# A nanobody against a bacterial SMI1/KNR4 family protein

The surface this nanobody covers on a bacterial SMI1/KNR4 family protein is mostly loops, bordered by short stretches of strand and a helix. Acidic side chains lie among aromatic and aliphatic ones.

Target: MMYKLIEPEVAGSLGEETELDNSVFPPYVKKLHYEFDGWLGDDILESFPCYIVTDCLRKDLENNKFTGISFNDVTVSKSETFLDIYPNRELPKFYWLKVGGESFKDDFFITKENILAISEKVNLVLQKHNFNNADIEDLQD

Starting nanobody: QVQLQESGGGLVQAGGSLRLSCAVSGILFSKSVLYWYRQAPGKQRELVAIIYTRGGTLYADSAKGRFTISRDNTKNTVYLQMDNLKPEDTAVYYCNALFLRSSYWGQGTQVTVSS

In silico complex, binder last:
């Protein structure tokens, strides 16, 4: 199975309501709050070590029954920085994309370098969505 | 310890250029979002520019077309190239790094633009 490494747009930070355990690396996140500082418009976003997706992309990923992921609720807010740049911009609904796949078996997994790996089938679906501000490269063996 | 050290400020005539640098240590720079802010006397600190981990940028309206934020992950340094400077750009400029849930600030560098 061919894989791509992706590093999505980082539109913000882990907000203050995030519950995380920093005793391990990457930190274990129990509850995710994503606070936007900006948004270049992509439907999959990162704030290390977490990922969020728009509802539109979530539905498409679920309909394709891709392996190695699950979805949870995420609390979303706009920072003062976001409001300065976009005083009237609405955000769509986002979900926490939790990645827990087995390397080179599932459609999604996290490499030991903490980079998101996706199967070519997932990549083809992402190309139908807003995915303009991510780094994408082929996974080297 | 996290350290942010700005440099490159100074006095410049209107229409001139300056390049600010901010060297960052003590955090994972390649996973950090970098910001430039500025604060003029008697005013609130305001955003100038953001550069994301993947190189995407956002600018405040006052900076668009004149300022360029960039980063060099091999030197753990973020830059602000400021061109066509105006007296209204006079301020202390602050580097800010966001990593995980924490925000880290430099001490600032003074930029003074004479008319």

All structures and outcomes here are computed, and none rests on a binding measurement. Numbering is sequential along each chain, not an antibody scheme. Edited positions are always the binder's.

## I to M at position 50, L to F at 98, L to K at 100

The first variant edits CDR2 and CDR3 together. The starting design, our running best for now, has no reliable pose from which to read contacts. Predicted affinity is lower. The variant also fails to dock convincingly, and no single edit can be blamed.

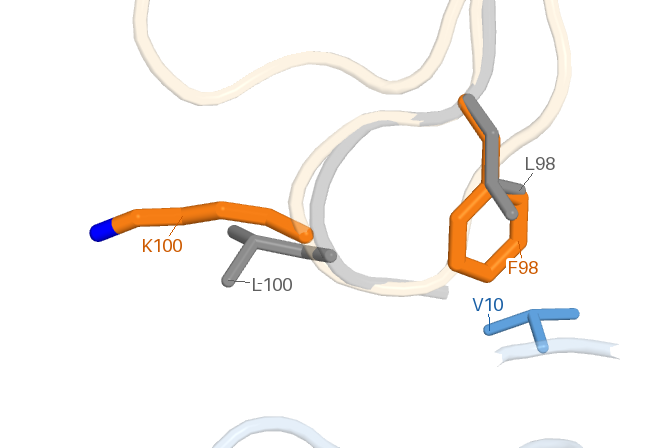
L to F at 98 and L to K at 100 near V10, with the old binder overlaid on the new pose, old side chains gray, new ones orange and target residues blue. Each close-up shows one of several predicted models, with close polar atoms joined by dashes; the text counts only contacts that most of the models share.

## T to R at position 53

A long cation replaces a small CDR2 residue with no established partner. The result is a poorer predicted binder. Its placement remains uncertain, so contacts cannot say why.

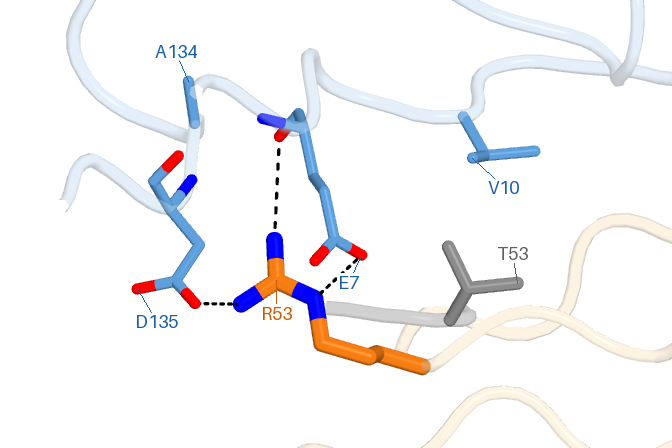
T to R at 53, with target E7, V10, A134 and D135.

## R to I at position 101

This edit removes a CDR3 charge whose surroundings are undefined. The ranking hardly moves, and no dependable pose emerges.

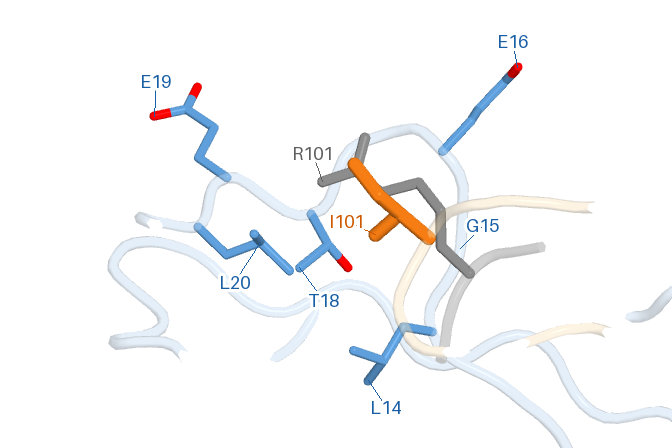
R to I at 101, with target L14, T18 and L20.

## L to R at position 100

L100, still without assignable contacts, becomes arginine. This is computed to be unfavorable. The pose stays unresolved, although the earlier lysine variant also suggests that positive charge is unwelcome here.

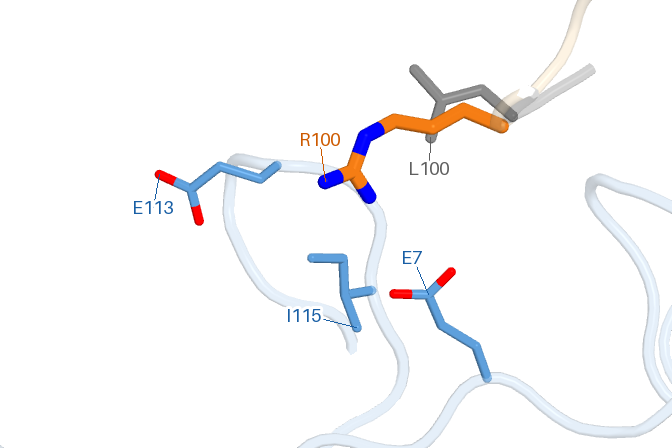
L to R at 100, with the old binder overlaid on the new pose, near target E7, E113 and I115.

## L to I at position 58

This CDR2 leucine, also unplaced, becomes its isomer. Predicted affinity is essentially unchanged. I58 now rests against target I85, but the starting design remains the running best.

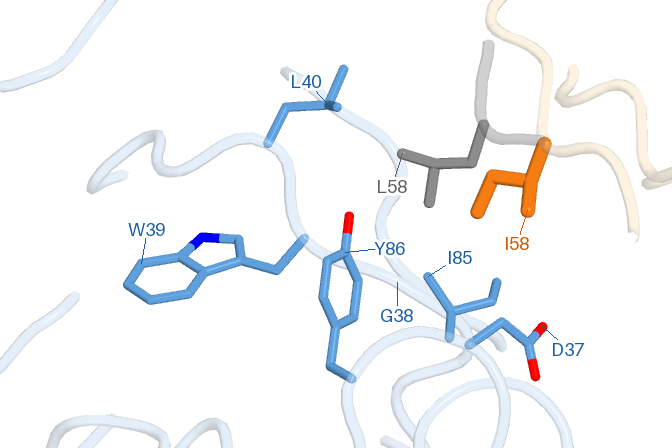
L to I at 58, with target L40, I85 and Y86.

## L to M at position 100

The unplaced L100 now becomes a flexible, unbranched hydrophobe. This variant ranks higher and becomes the running best. M100 lies against target L14, P27 and F48, with a main-chain hydrogen bond to L14. Its flexibility may help it settle into this nonpolar patch.

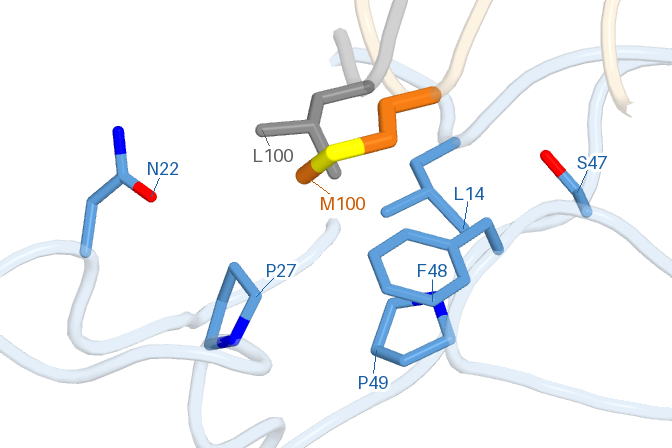
L to M at 100, with target L14, P27 and F48.

## L to E at position 58

In the running best, L58 leans on target I85. Glutamate here is predicted to improve binding and is carried forward. E58 contacts and hydrogen-bonds to target Y86, and binder Y52 also gains a bond to that tyrosine. The carboxylate probably helps by accepting a hydrogen bond, which neither leucine nor isoleucine can do with its side chain.

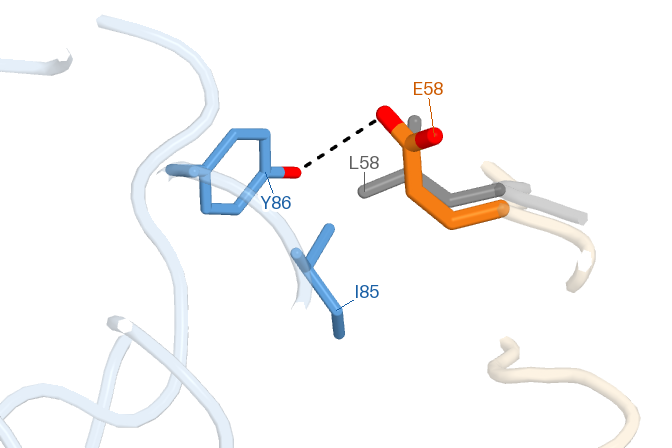
L to E at 58, with target I85 and Y86.

## T to R at position 53, M to F at 100, R to G at 101

T53 touches target V10, and M100 occupies the L14, P27 and F48 patch. R101 contacts target L14 and L20 and hydrogen-bonds to the T18 backbone. Together the edits give a far better predicted binder, and all are kept.

The pose shifts. R53 forms salt bridges with target E7 and E46 and hydrogen-bonds to the backbone of E7 and P8. F100 meets target F25 and F48, while G101 only grazes F48. Binder K31 leaves target E46 and F48 for E7, and binder Y35 and Y37 engage target D37 and T81, respectively. Credit cannot be divided, but arginine at 53 was unfavorable alone, so its value seems to depend on context.

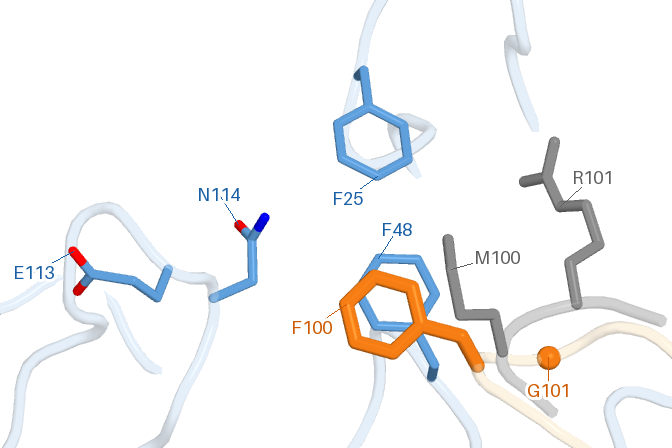
M to F at 100 and R to G at 101, with the old binder overlaid on the new pose, near target F25 and F48.

## S to V at position 102

S102 in CDR3 has no persistent contact with the target. Valine is computed to be favorable and joins the running best, though it has no lasting contact either. Elsewhere, binder I50, Y52 and E58 gain contacts with target D37, E9 and G38, respectively, while R53 stops lying against E7. The effect may be indirect, through loop shape.

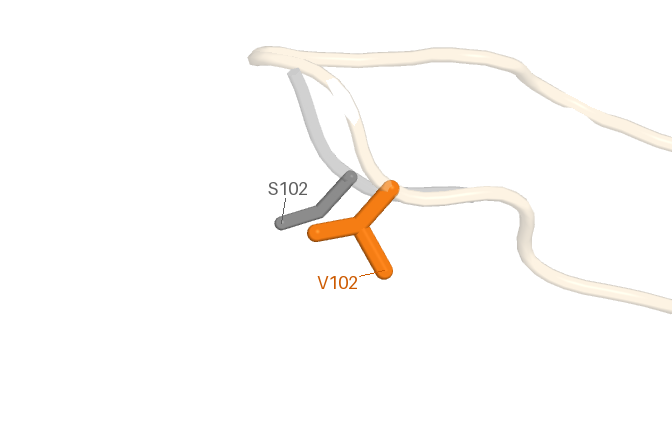
S to V at 102, with no target residue close enough to draw.

## Y to L at position 35, R to Y at 53, Y to F at 59

Binder Y35 hydrogen-bonds to target D37 and touches T81, R53 bonds to the E7 and P8 backbone, and Y59 just brushes I85. Predicted affinity is far lower, and the pose becomes unreliable. Losing the hydrogen bonds at 35 and 53 is a plausible cause, though this variant cannot separate the edits.

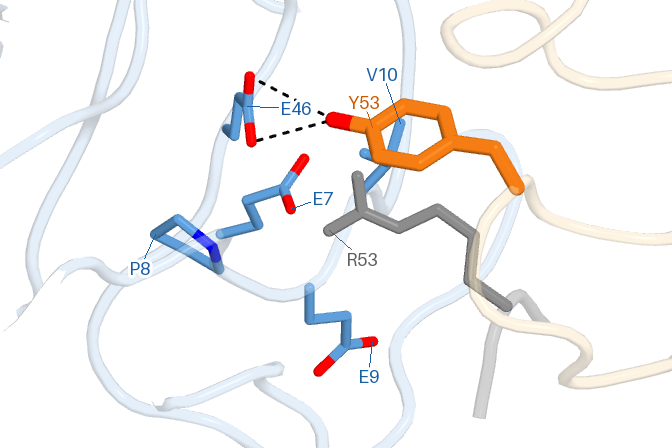
R to Y at 53, with target E7, P8 and E46.

## R to L at position 54

R54 lies along target N133, A134 and D135, hydrogen-bonding to the A134 backbone and forming a salt bridge with D135. The leucine variant ranks about level and is not adopted. L54 covers the same stretch without those polar bonds, suggesting that coverage matters more than charge.

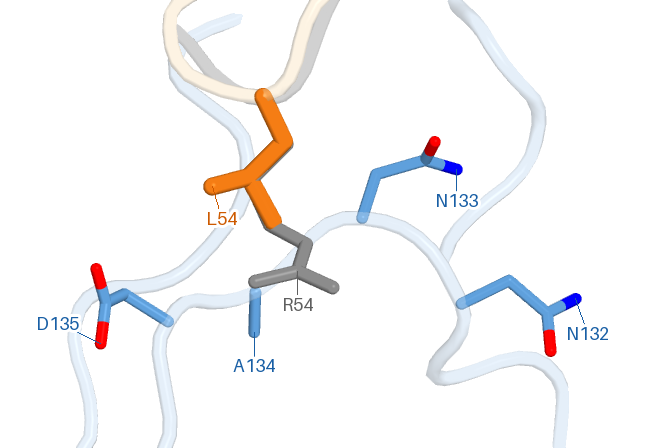
R to L at 54, with target N133, A134 and D135.

## F to L at position 100

F100 sits against target F25 and F48. Restoring leucine leaves predicted affinity about the same, so phenylalanine stays. L100 keeps F48 but loses F25; apparently this pose does not require an aromatic ring here.

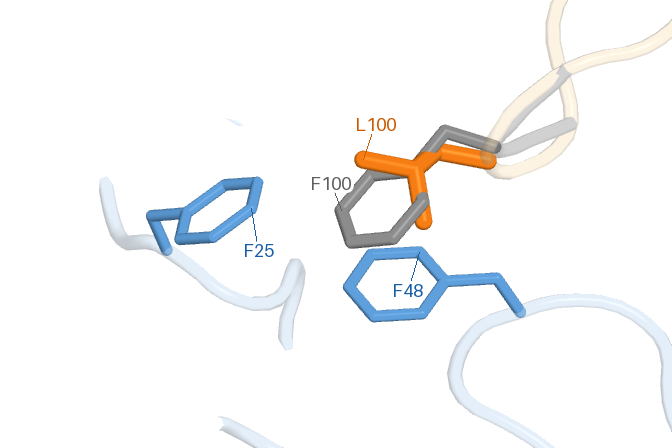
F to L at 100, with target F25 and F48.

## Y to W at position 59

Y59 makes only glancing contact with target I85. Tryptophan is computed to be neutral and is not kept. The larger ring remains just as peripheral, which probably explains the indifference, although binder E58 gains contact with target W39.

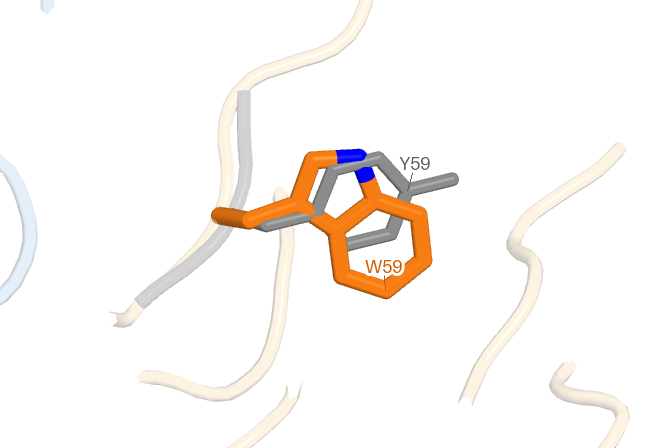
Y to W at 59, with no target residue near enough to show.

## E to L at position 58

E58 now nestles among target G38, L40, I85 and Y86, hydrogen-bonding to Y86 and the W39 backbone. Reverting to leucine is predicted to impair binding severely. L58 touches the same residues but loses the hydrogen bonds, pointing to the carboxylate as what matters. Binder Y35, I50 and Y52 also lose contacts, and a new salt bridge from R53 to target D135 evidently does not compensate.

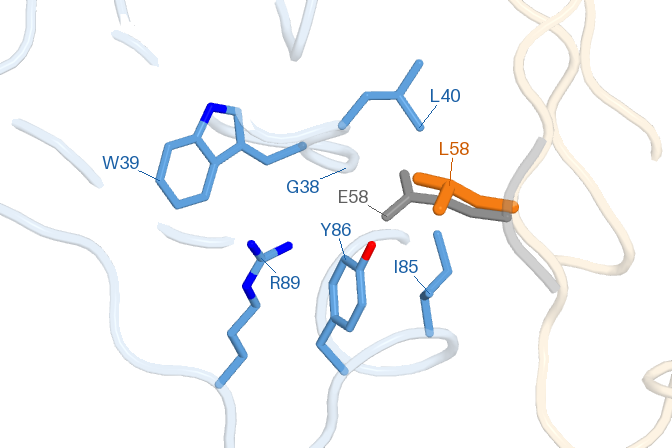
E to L at 58, with target G38, W39, L40, I85 and Y86.

## R to Y at position 53

Here R53, hydrogen-bonded to the target backbone at E7 and P8, is edited alone. The variant ranks far lower and has no trustworthy pose. This edit could therefore account for the earlier triple variant's drop. Tyrosine presumably cannot reproduce arginine's flexible reach toward backbone carbonyls in these acidic surroundings.

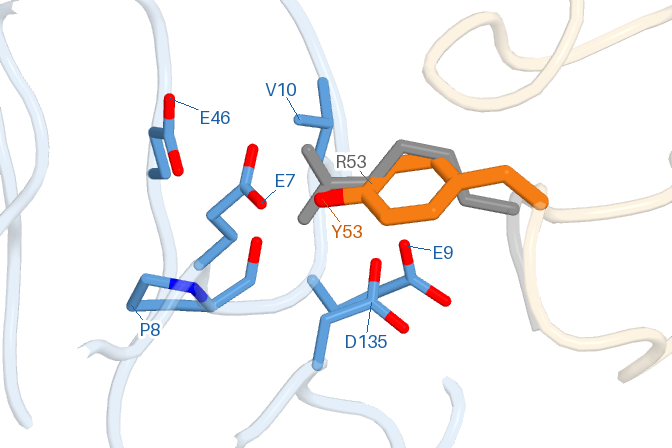
R to Y at 53, with the variant overlaid on the earlier pose, near target E7, P8 and E46.

## R to N at position 54

Asparagine replaces the arginine that spans target N133 to D135. It makes a poorer predicted binder. N54 hydrogen-bonds to N133 but no longer reaches A134 or D135. Since leucine was tolerated, lost coverage is a likelier reason than lost charge.

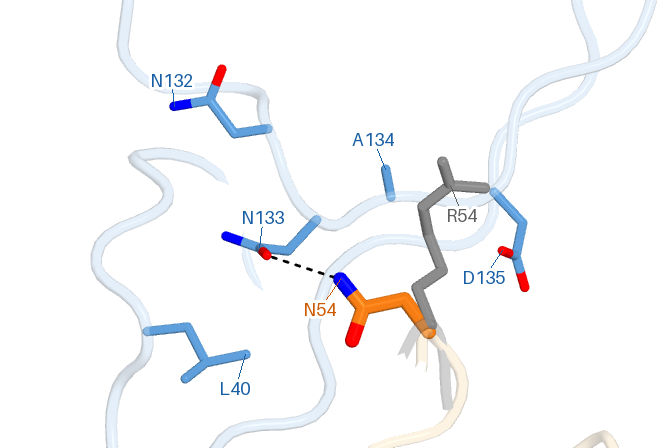
R to N at 54, with target N133, A134 and D135.

## Y to L at position 52, Y to V at 59, F to Y at 100

Y52 rests on target E9 and L40, Y59 skims I85, and F100 contacts F25 and F48. The combination is computed to be strongly unfavorable, with no credible pose. Removing the ring at 52 or adding a hydroxyl at 100 might be responsible, but none of these edits is tested alone.

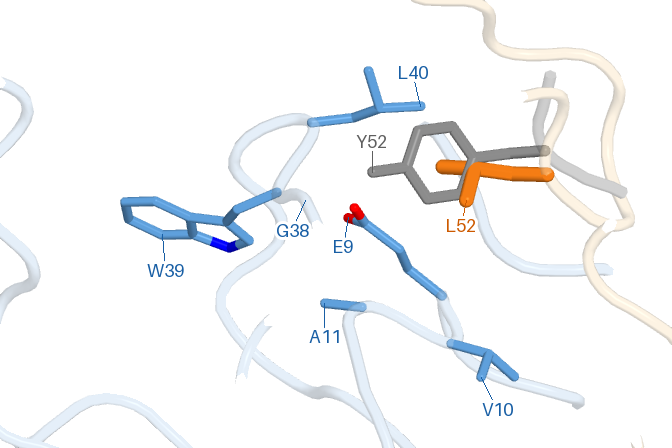
Y to L at 52, with target E9, V10 and L40.

## E to A at position 58

This edit truncates the glutamate that bonds to target W39 and Y86 and touches G38, L40 and I85. Predicted affinity is much lower. A58 retains only I85, and binder Y35 loses its packing against target D37 and T81. As with leucine, the missing carboxylate is the likely cause.

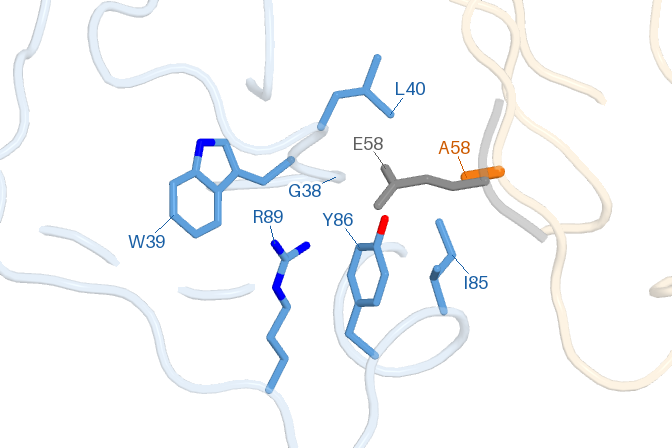
E to A at 58, with target W39, I85 and Y86.

## What this target wants from a binder

The overall best carries T to R at position 53, L to E at 58, L to F at 100, R to G at 101 and S to V at 102. It ranks far higher than the start, and its predicted interface is confident.

Final nanobody: QVQLQESGGGLVQAGGSLRLSCAVSGILFSKSVLYWYRQAPGKQRELVAIIYRRGGTEYADSAKGRFTISRDNTKNTVYLQMDNLKPEDTAVYYCNALFFGVSYWGQGTQVTVSS

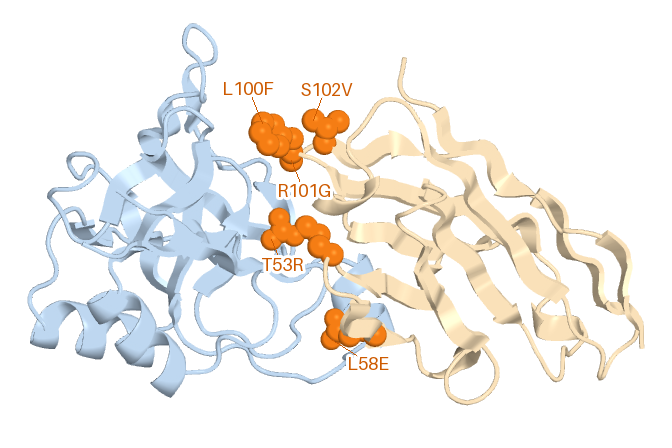
The final complex, with the target pale blue, the binder pale orange and side chains that differ from the start as orange spheres.

The predictions most clearly favor two CDR2 anchors in this pose: glutamate at 58, bonding to target Y86 and the W39 backbone, and arginine at 53, bonding to the E7 and P8 backbone. Position 54 suits a side chain that covers target N133 to D135, whether arginine or leucine. Position 100 suits a hydrophobe against target F48. Valine is favored over serine at 102, while 59 tolerates a larger ring.

Supporting contacts, not tested individually, come from binder K31 at target E7, V33 at V10, Y35 and I50 at D37, and Y52 at E9 and L40. Framework Y37 and L47 meet the target helix bearing T81, D84 and I85.

The predictions argue against leucine or alanine at 58, tyrosine at 53, asparagine at 54 and, at least in the starting design, positive charge at 100.